The target is YffB, a small protein from Pseudomonadota. The site is a patch where helices meet the edge of a β-sheet and nearby loops, and the binder is an antibody Fv.

Target: MSVTLYGIKNCSTMKKAFDWCEERGIEYAFHDYQKLGVPRERLVLWCQAVGWKTLVNTKGTTYRKLSPEQQEITTQSKAVALMLEYPSLIKRPVVEAEGQLLVGFDPALFASFVK

Starting Fv: VH: EVQLVESGGGLIQPGGSLRLSCVVSGFTSDFYVESWIRQAPGKGLEWVSVILLIRNINYADSVKGRFTISRDSSQNTLYLQMNSLRAEDTAVYYCARLTAGNIAWGQGTLVTVSS VL: DIQMTQSPSPLSASVGDRVTITCQASQDIYITLNWYQQKPGKAPKLLIHDATSLQAGVPSRFSGSGSGTDFTFTISSLQPEDIATYYCQQGDSNPWTFGGGTKVEIK

The predicted pose of the binder on its target:
Amino acid sequence: MSVTLYGIKNCSTMKKAFDWCEERGIEYAFHDYQKLGVPRERLVLWCQAVGWKTLVNTKGTTYRKLSPEQQEITTQSKAVALMLEYPSLIKRPVVEAEGQLLVGFDPALFASFVK
Amino acid sequence: EVQLVESGGGLIQPGGSLRLSCVVSGFTSDFYVESWIRQAPGKGLEWVSVILLIRNINYADSVKGRFTISRDSSQNTLYLQMNSLRAEDTAVYYCARLTAGNIAWGQGTLVTVSS
Amino acid sequence: DIQMTQSPSPLSASVGDRVTITCQASQDIYITLNWYQQKPGKAPKLLIHDATSLQAGVPSRFSGSGSGTDFTFTISSLQPEDIATYYCQQGDSNPWTFGGGTKVEIK
């Protein structure tokens, strides 16, 4: 099984995801946005799969620090542009496994997704 | 490398039904999206349907309520069930698989709707 | 749905000519625009993704430019094997939408 976690390393939600996998002997790759950048082409496909509203974190400090004009997100192209500029706007983790996609960390859902 | 092979096209009268199949081989673990695209004789390309996840399905307005896309993961086969066919549905139907920065197309299968 | 308006259609040119095809989106799609080549009886072939990025094996005479709503596809020196129909396609929002196509013919 091939599992890839996307996110920012120093994040409590990411740590929960890493620990969950490690406790169960699940091998995974980690794509650190700060080290490797946000993969734009993948981000577009993710938005098509789950919708940009599912991916954009509007409840965090990065979103709250945006200007009112930036906070007005009405298109996928604007959402993508913002997430490329501010990777912390992307909900964490984004998980790819077996050609499937999961956004966020919910232990029950994660367990059924990465079995 | 991903290969896609469509089948199930043919001649059908208006109001009839047909099911198209697309067998996909050369799997990868990368996230992917699958779609049906059609092309009427002498005309341009028209997106028909996309399946991003089993429950995340989108259709062009012209086919909503008549066409159903589905995927059998165990057989790695994509389907398009076409009901209530009309003359304007006459086209070559392509299946396609999208990954980041790439798209693989099948050879197409011809559907002719004529009385 | 995002409407894609492609021009010209058709286009007649001589071998060696510079060919320019334009594509306009009805809303801002940033750079999420692809260009395809289709020869008769064949499936479309992706030439350029994300407005400017050439696919592997695609000759350097093909190029793309633009962002937002206005995009340009160029063949710097038309070759006989470039006779085909060319399509733009936005991948920003579902459903995908295609331009109407530009059939490139020899004069």

Numbering is sequential along each chain, and residues not marked heavy or light belong to the target. All structures and binding effects here come from computation, with nothing measured. Each design builds on the running best, initially the starting Fv.

The first design makes light S93N and N94D in CDR-L3, where the old residues only graze Q76 and Q48, respectively. The predicted classification is affinity-neutral, so neither is kept. Light N93 brushes both glutamines and light D94 brushes Q48, probably too lightly to matter.

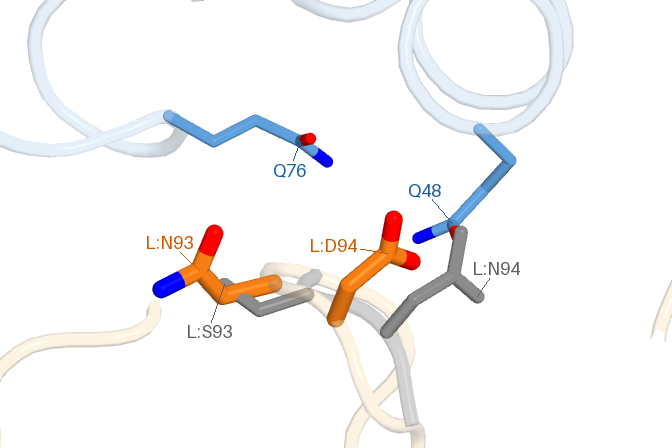
Light S93N and N94D near Q48 and Q76, with old side chains gray, new ones orange and target residues blue. Each close-up shows one of several predicted models, with close polar atoms joined by dashes; the description keeps to bonds found in a majority of the models.

Next come heavy Y32T and light D50E. The tyrosine rests on G99, while the aspartate forms a salt bridge with R40 and lies near the like-charged E41. Under these edits, predicted binding is worse, and both are dropped. No reliable pose emerges. Threonine may be too small to replace the ring, or the longer acid may fit poorly between two opposite charges.

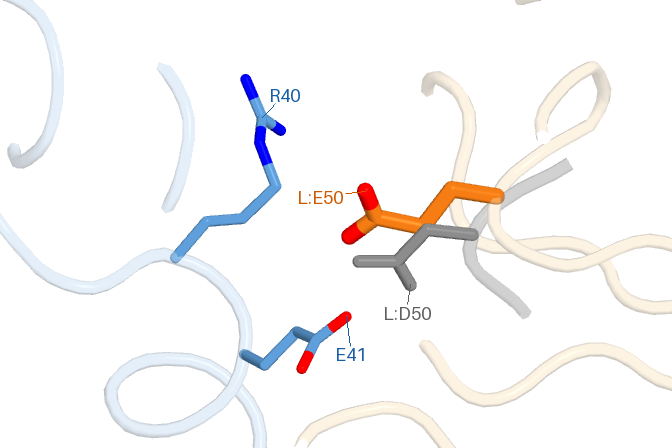
Light D50E beside R40 and E41.

Light N94D is then tried alone, again replacing a faint contact with Q48. If it is made, binding is likely to be comparable, and the running best stands. The aspartate finds no stable partner, which suggests this position is peripheral.

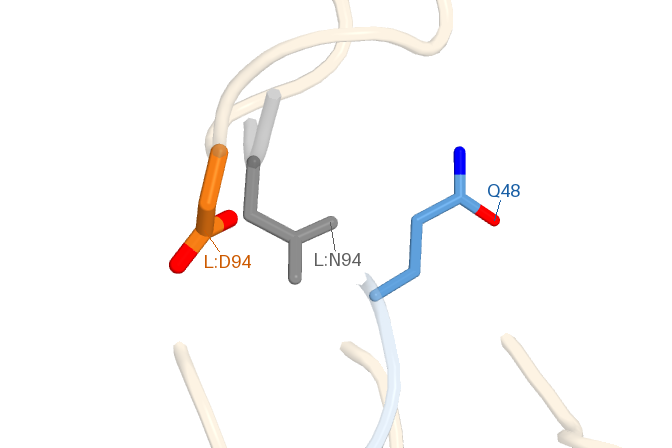
Light N94D near Q48.

Light G91S alters a CDR-L3 residue whose backbone hydrogen-bonds to Q48. Applied to this binder, it is predicted to be neutral and is not kept. Serine makes the same bond, which needs no particular side chain.

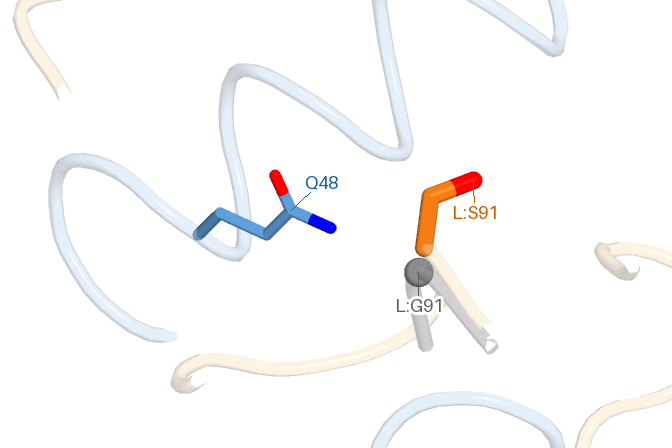
Light G91S beside Q48.

Light Y30W and I31W replace two CDR-L1 residues that lie against R40. Predicted affinity goes down sharply, and the pair is discarded. The model cannot place this Fv with confidence. Two adjacent indoles may be too bulky for the helical surface, though that is an inference.

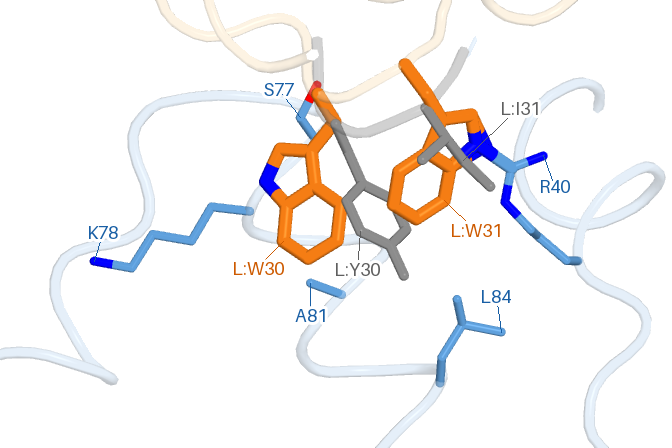
Light Y30W and I31W with R40, S77, K78, A81 and L84.

In CDR-H2, heavy L53P and N56L replace a leucine touching Q100 and an asparagine hydrogen-bonded to the backbone of A49. For this variant, the modelled strength of binding persists, and nothing is carried forward. Proline still touches Q100, and the new leucine meets V50, perhaps offsetting the lost bond with nonpolar contact.

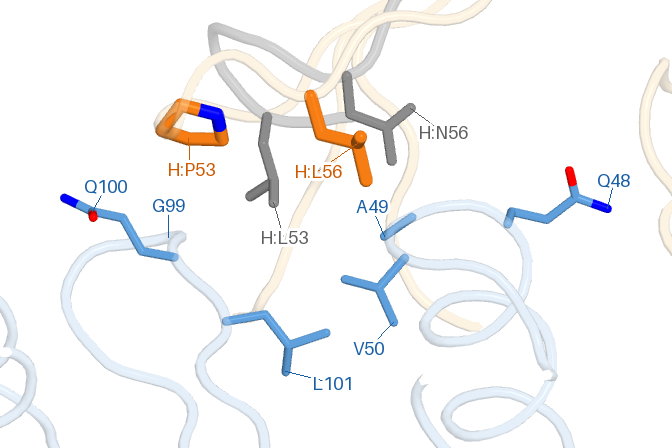
Heavy L53P and N56L near A49, V50 and Q100.

Another design pairs light H49S with light D92L. The framework histidine hydrogen-bonds to E41, and the aspartate sits against Q76 and S77, bonding to both. The pair is predicted to be affinity-neutral and is set aside. Serine hardly reaches E41. Leucine loses the S77 bond but keeps its backbone bond to Q76 and adds contact with V80, which may compensate.

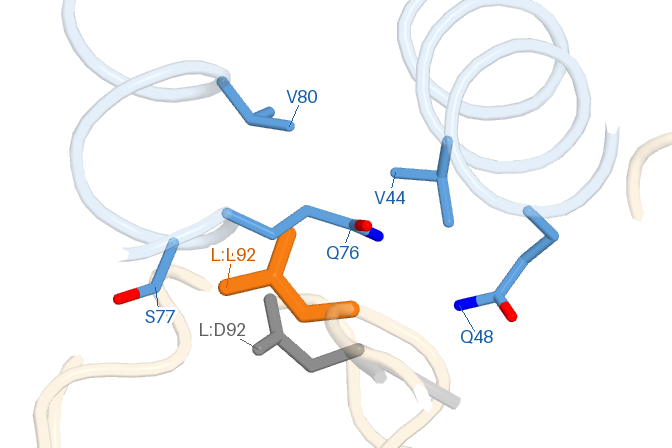
Light D92L among Q76, S77 and V80.

Heavy Y32V and light H49Y change the ring on G99 and the histidine bonded to E41. Under these edits, computed binding is worse, so they are dropped. There is no trustworthy pose to inspect. Both designs that shrink heavy Y32 have lost ground, hinting that the ring matters, but each carries a second edit.

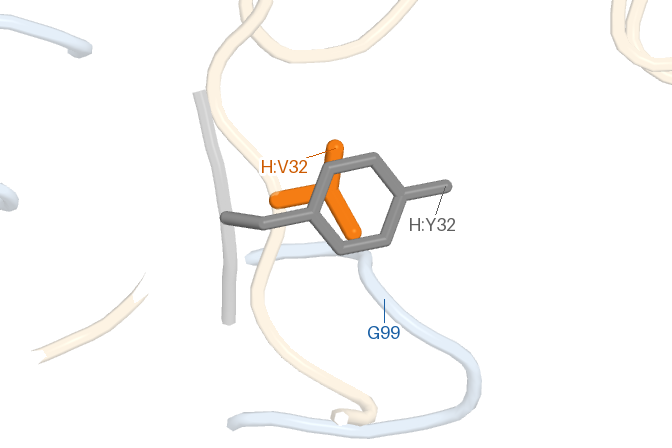
Heavy Y32V beside G99.

Light Y30H and T32P replace the tyrosine against R40 and a threonine that hydrogen-bonds to R40 and touches V44. With these made, binding is likely to be poorer, and the running best stays. The pose is again uncertain. Proline lacks the hydroxyl and could distort the loop, but the histidine may contribute too.

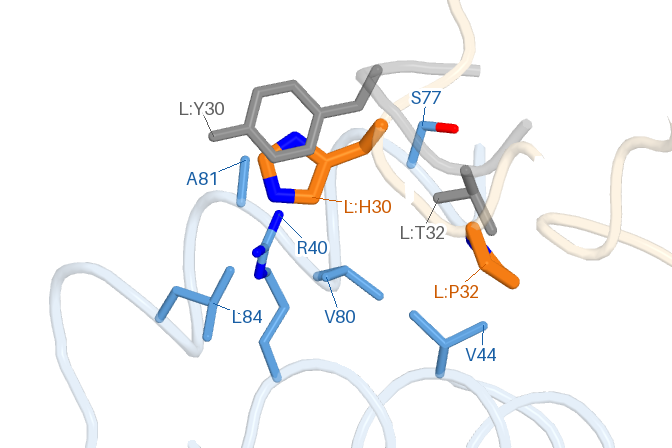
Light Y30H and T32P near R40, V44 and S77.

Heavy D30T removes a salt bridge with R42, and light Y30D replaces the ring against R40. Together they are predicted to be beneficial, and this becomes the running best. The pose shifts: light D30 touches T75 and hydrogen-bonds to S77, while heavy T30 has no steady partner. Heavy F31 gains contact with R42, and heavy L53 with G99. The gain may reflect this reseating as much as either side chain.

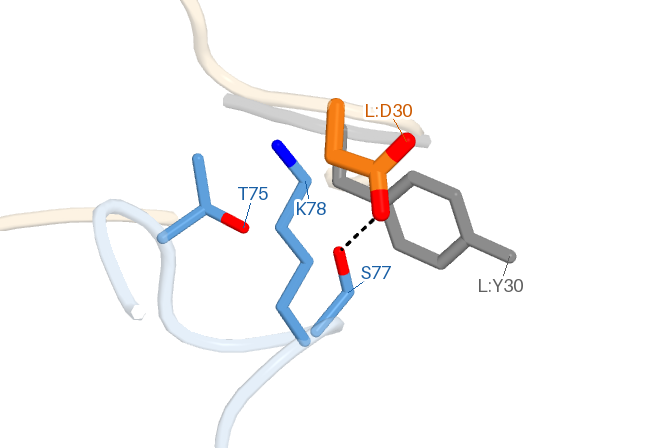
Light Y30D near T75, S77 and K78, with the old binder laid onto the new pose.

Heavy V33I adds one carbon to a CDR-H1 residue that rests on L45. Predicted affinity goes up, and the edit is kept. Isoleucine holds L45 and also reaches Q48. It probably fills spare room against the helix while preserving valine's branched, nonpolar character.

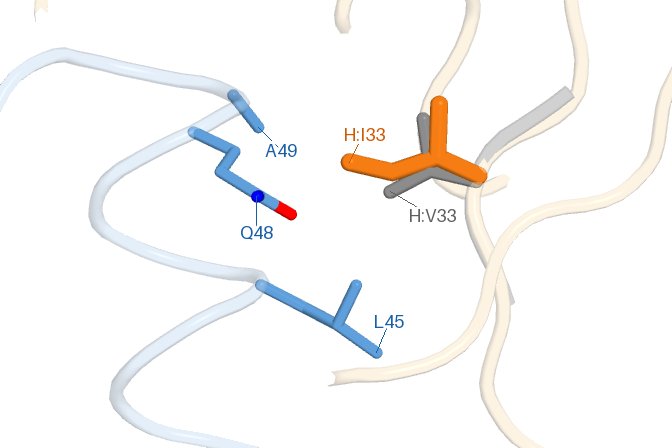
Heavy V33I against L45, Q48 and A49.

Heavy L98Q, in CDR-H3, comes with light N94S. The old residues just skim L45 and Q48, respectively. The modelled strength of binding grows, and both edits go forward. Heavy Q98 hydrogen-bonds to Q48, while light S94 makes no lasting contact. Amides can both donate and accept hydrogen bonds, so the glutamine pairing is a plausible cause, though it is not tested alone.

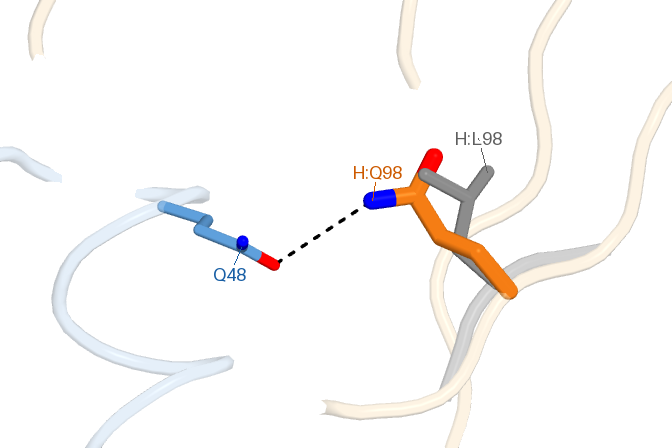
Heavy L98Q beside Q48.

Heavy R55N replaces a residue that touches Q100 and shares a backbone hydrogen bond with G99. Alongside it, light D30Y exchanges the aspartate at T75 and S77 for the original tyrosine. The computed classification is affinity-neutral, leaving the running best unchanged. The pose moves, heavy N55 disengages, light Y30 lies on S77 and V80, and heavy T30 gains a hydrogen bond to E96. Light position 30 apparently need not be acidic.

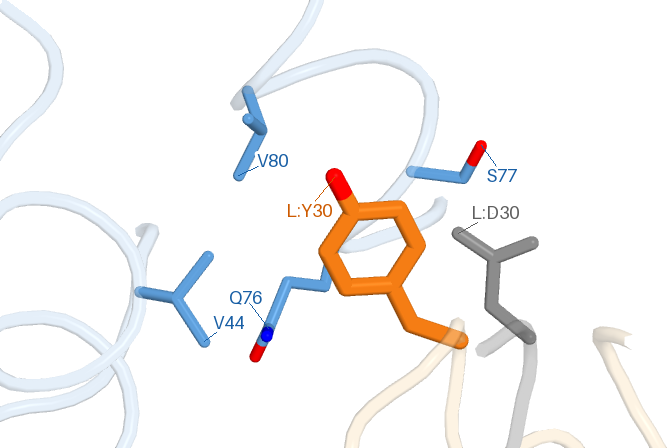
Light D30Y near Q76, S77 and V80, with the old binder laid onto the new pose.

Heavy I54V and light D28E each change a side chain by one carbon. The isoleucine contacts G99, including a backbone hydrogen bond, and the aspartate touches T75 and forms a salt bridge with K78. Under this pair, predicted binding is much worse, and it is rejected. Valine keeps the G99 contacts, whereas glutamate keeps T75 but loses K78. The broken salt bridge is the visible suspect, although it may not explain so large a drop.

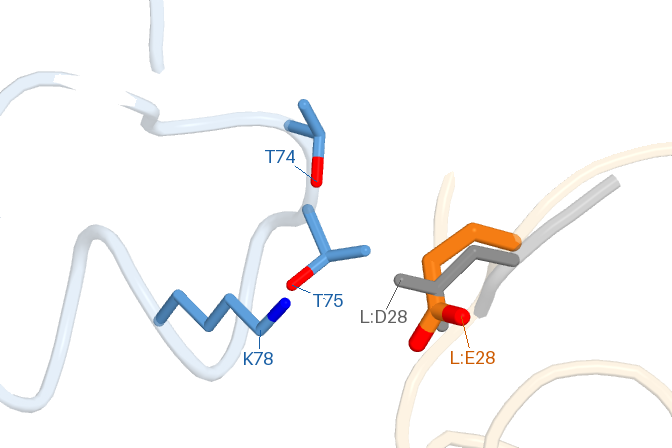
Light D28E near T74, T75 and K78.

Heavy L53A trims a leucine lying across G99, Q100 and L101, and heavy N58Q lengthens an asparagine bonded to the backbone of A49. If both are made, binding is likely to be better, and this becomes the running best. Heavy A53 settles on A49, and heavy Q58 has no stable contact. In the shifted pose, heavy I54 leaves G99, heavy T30 hydrogen-bonds to E96 and the G99 backbone, and heavy F31 reaches A49. Less bulk may let CDR-H1 sit closer, but the edits cannot be separated.

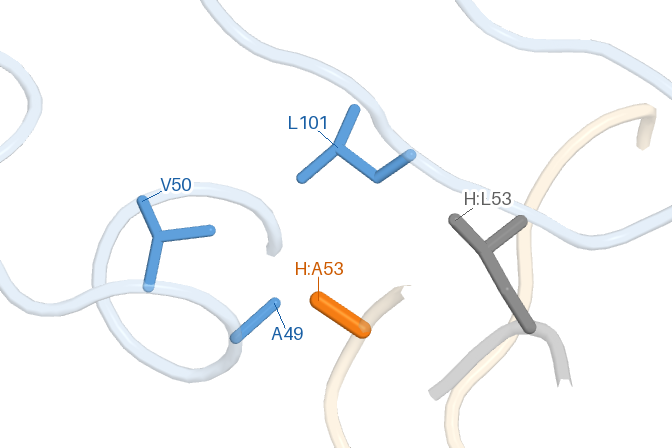
Heavy L53A near A49, V50 and L101, with the old binder laid onto the new pose.

That design is the overall best, carrying heavy D30T, V33I, L53A, N58Q and L98Q with light Y30D and N94S. Its modelled interface is confident, and it is predicted to bind far better than the start.

Final Fv: VH: EVQLVESGGGLIQPGGSLRLSCVVSGFTSTFYIESWIRQAPGKGLEWVSVILAIRNIQYADSVKGRFTISRDSSQNTLYLQMNSLRAEDTAVYYCARQTAGNIAWGQGTLVTVSS VL: DIQMTQSPSPLSASVGDRVTITCQASQDIDITLNWYQQKPGKAPKLLIHDATSLQAGVPSRFSGSGSGTDFTFTISSLQPEDIATYYCQQGDSSPWTFGGGTKVEIK

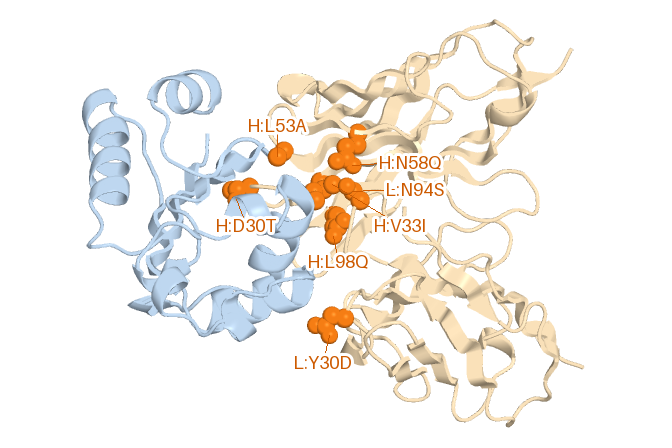
The final complex, with the target pale blue, the binder pale orange and side chains that differ from the start as orange spheres.

For this target, the predictions favor a nonpolar core over L45, W46, A49 and L101, built from an aromatic at heavy 31 and isoleucine at heavy 33, the only gain traced to a single edit. Around it, they favor a small residue at heavy 53 and neutral hydrogen-bonding side chains, with heavy T30 facing E96 and heavy Q98 facing Q48. Heavy Y32 on G99 and light D50 on R40 look worth keeping. Light 30 accepts aspartate or tyrosine near S77, and light 91, 93 and 94 tolerate the small polar replacements tried.

The predictions argue against paired tryptophans in CDR-L1, proline at light 32, shrinking heavy Y32 or I54, and lengthening the aspartates at light 28 and 50. Each of those warnings comes from paired edits, so the blame on any one position is tentative.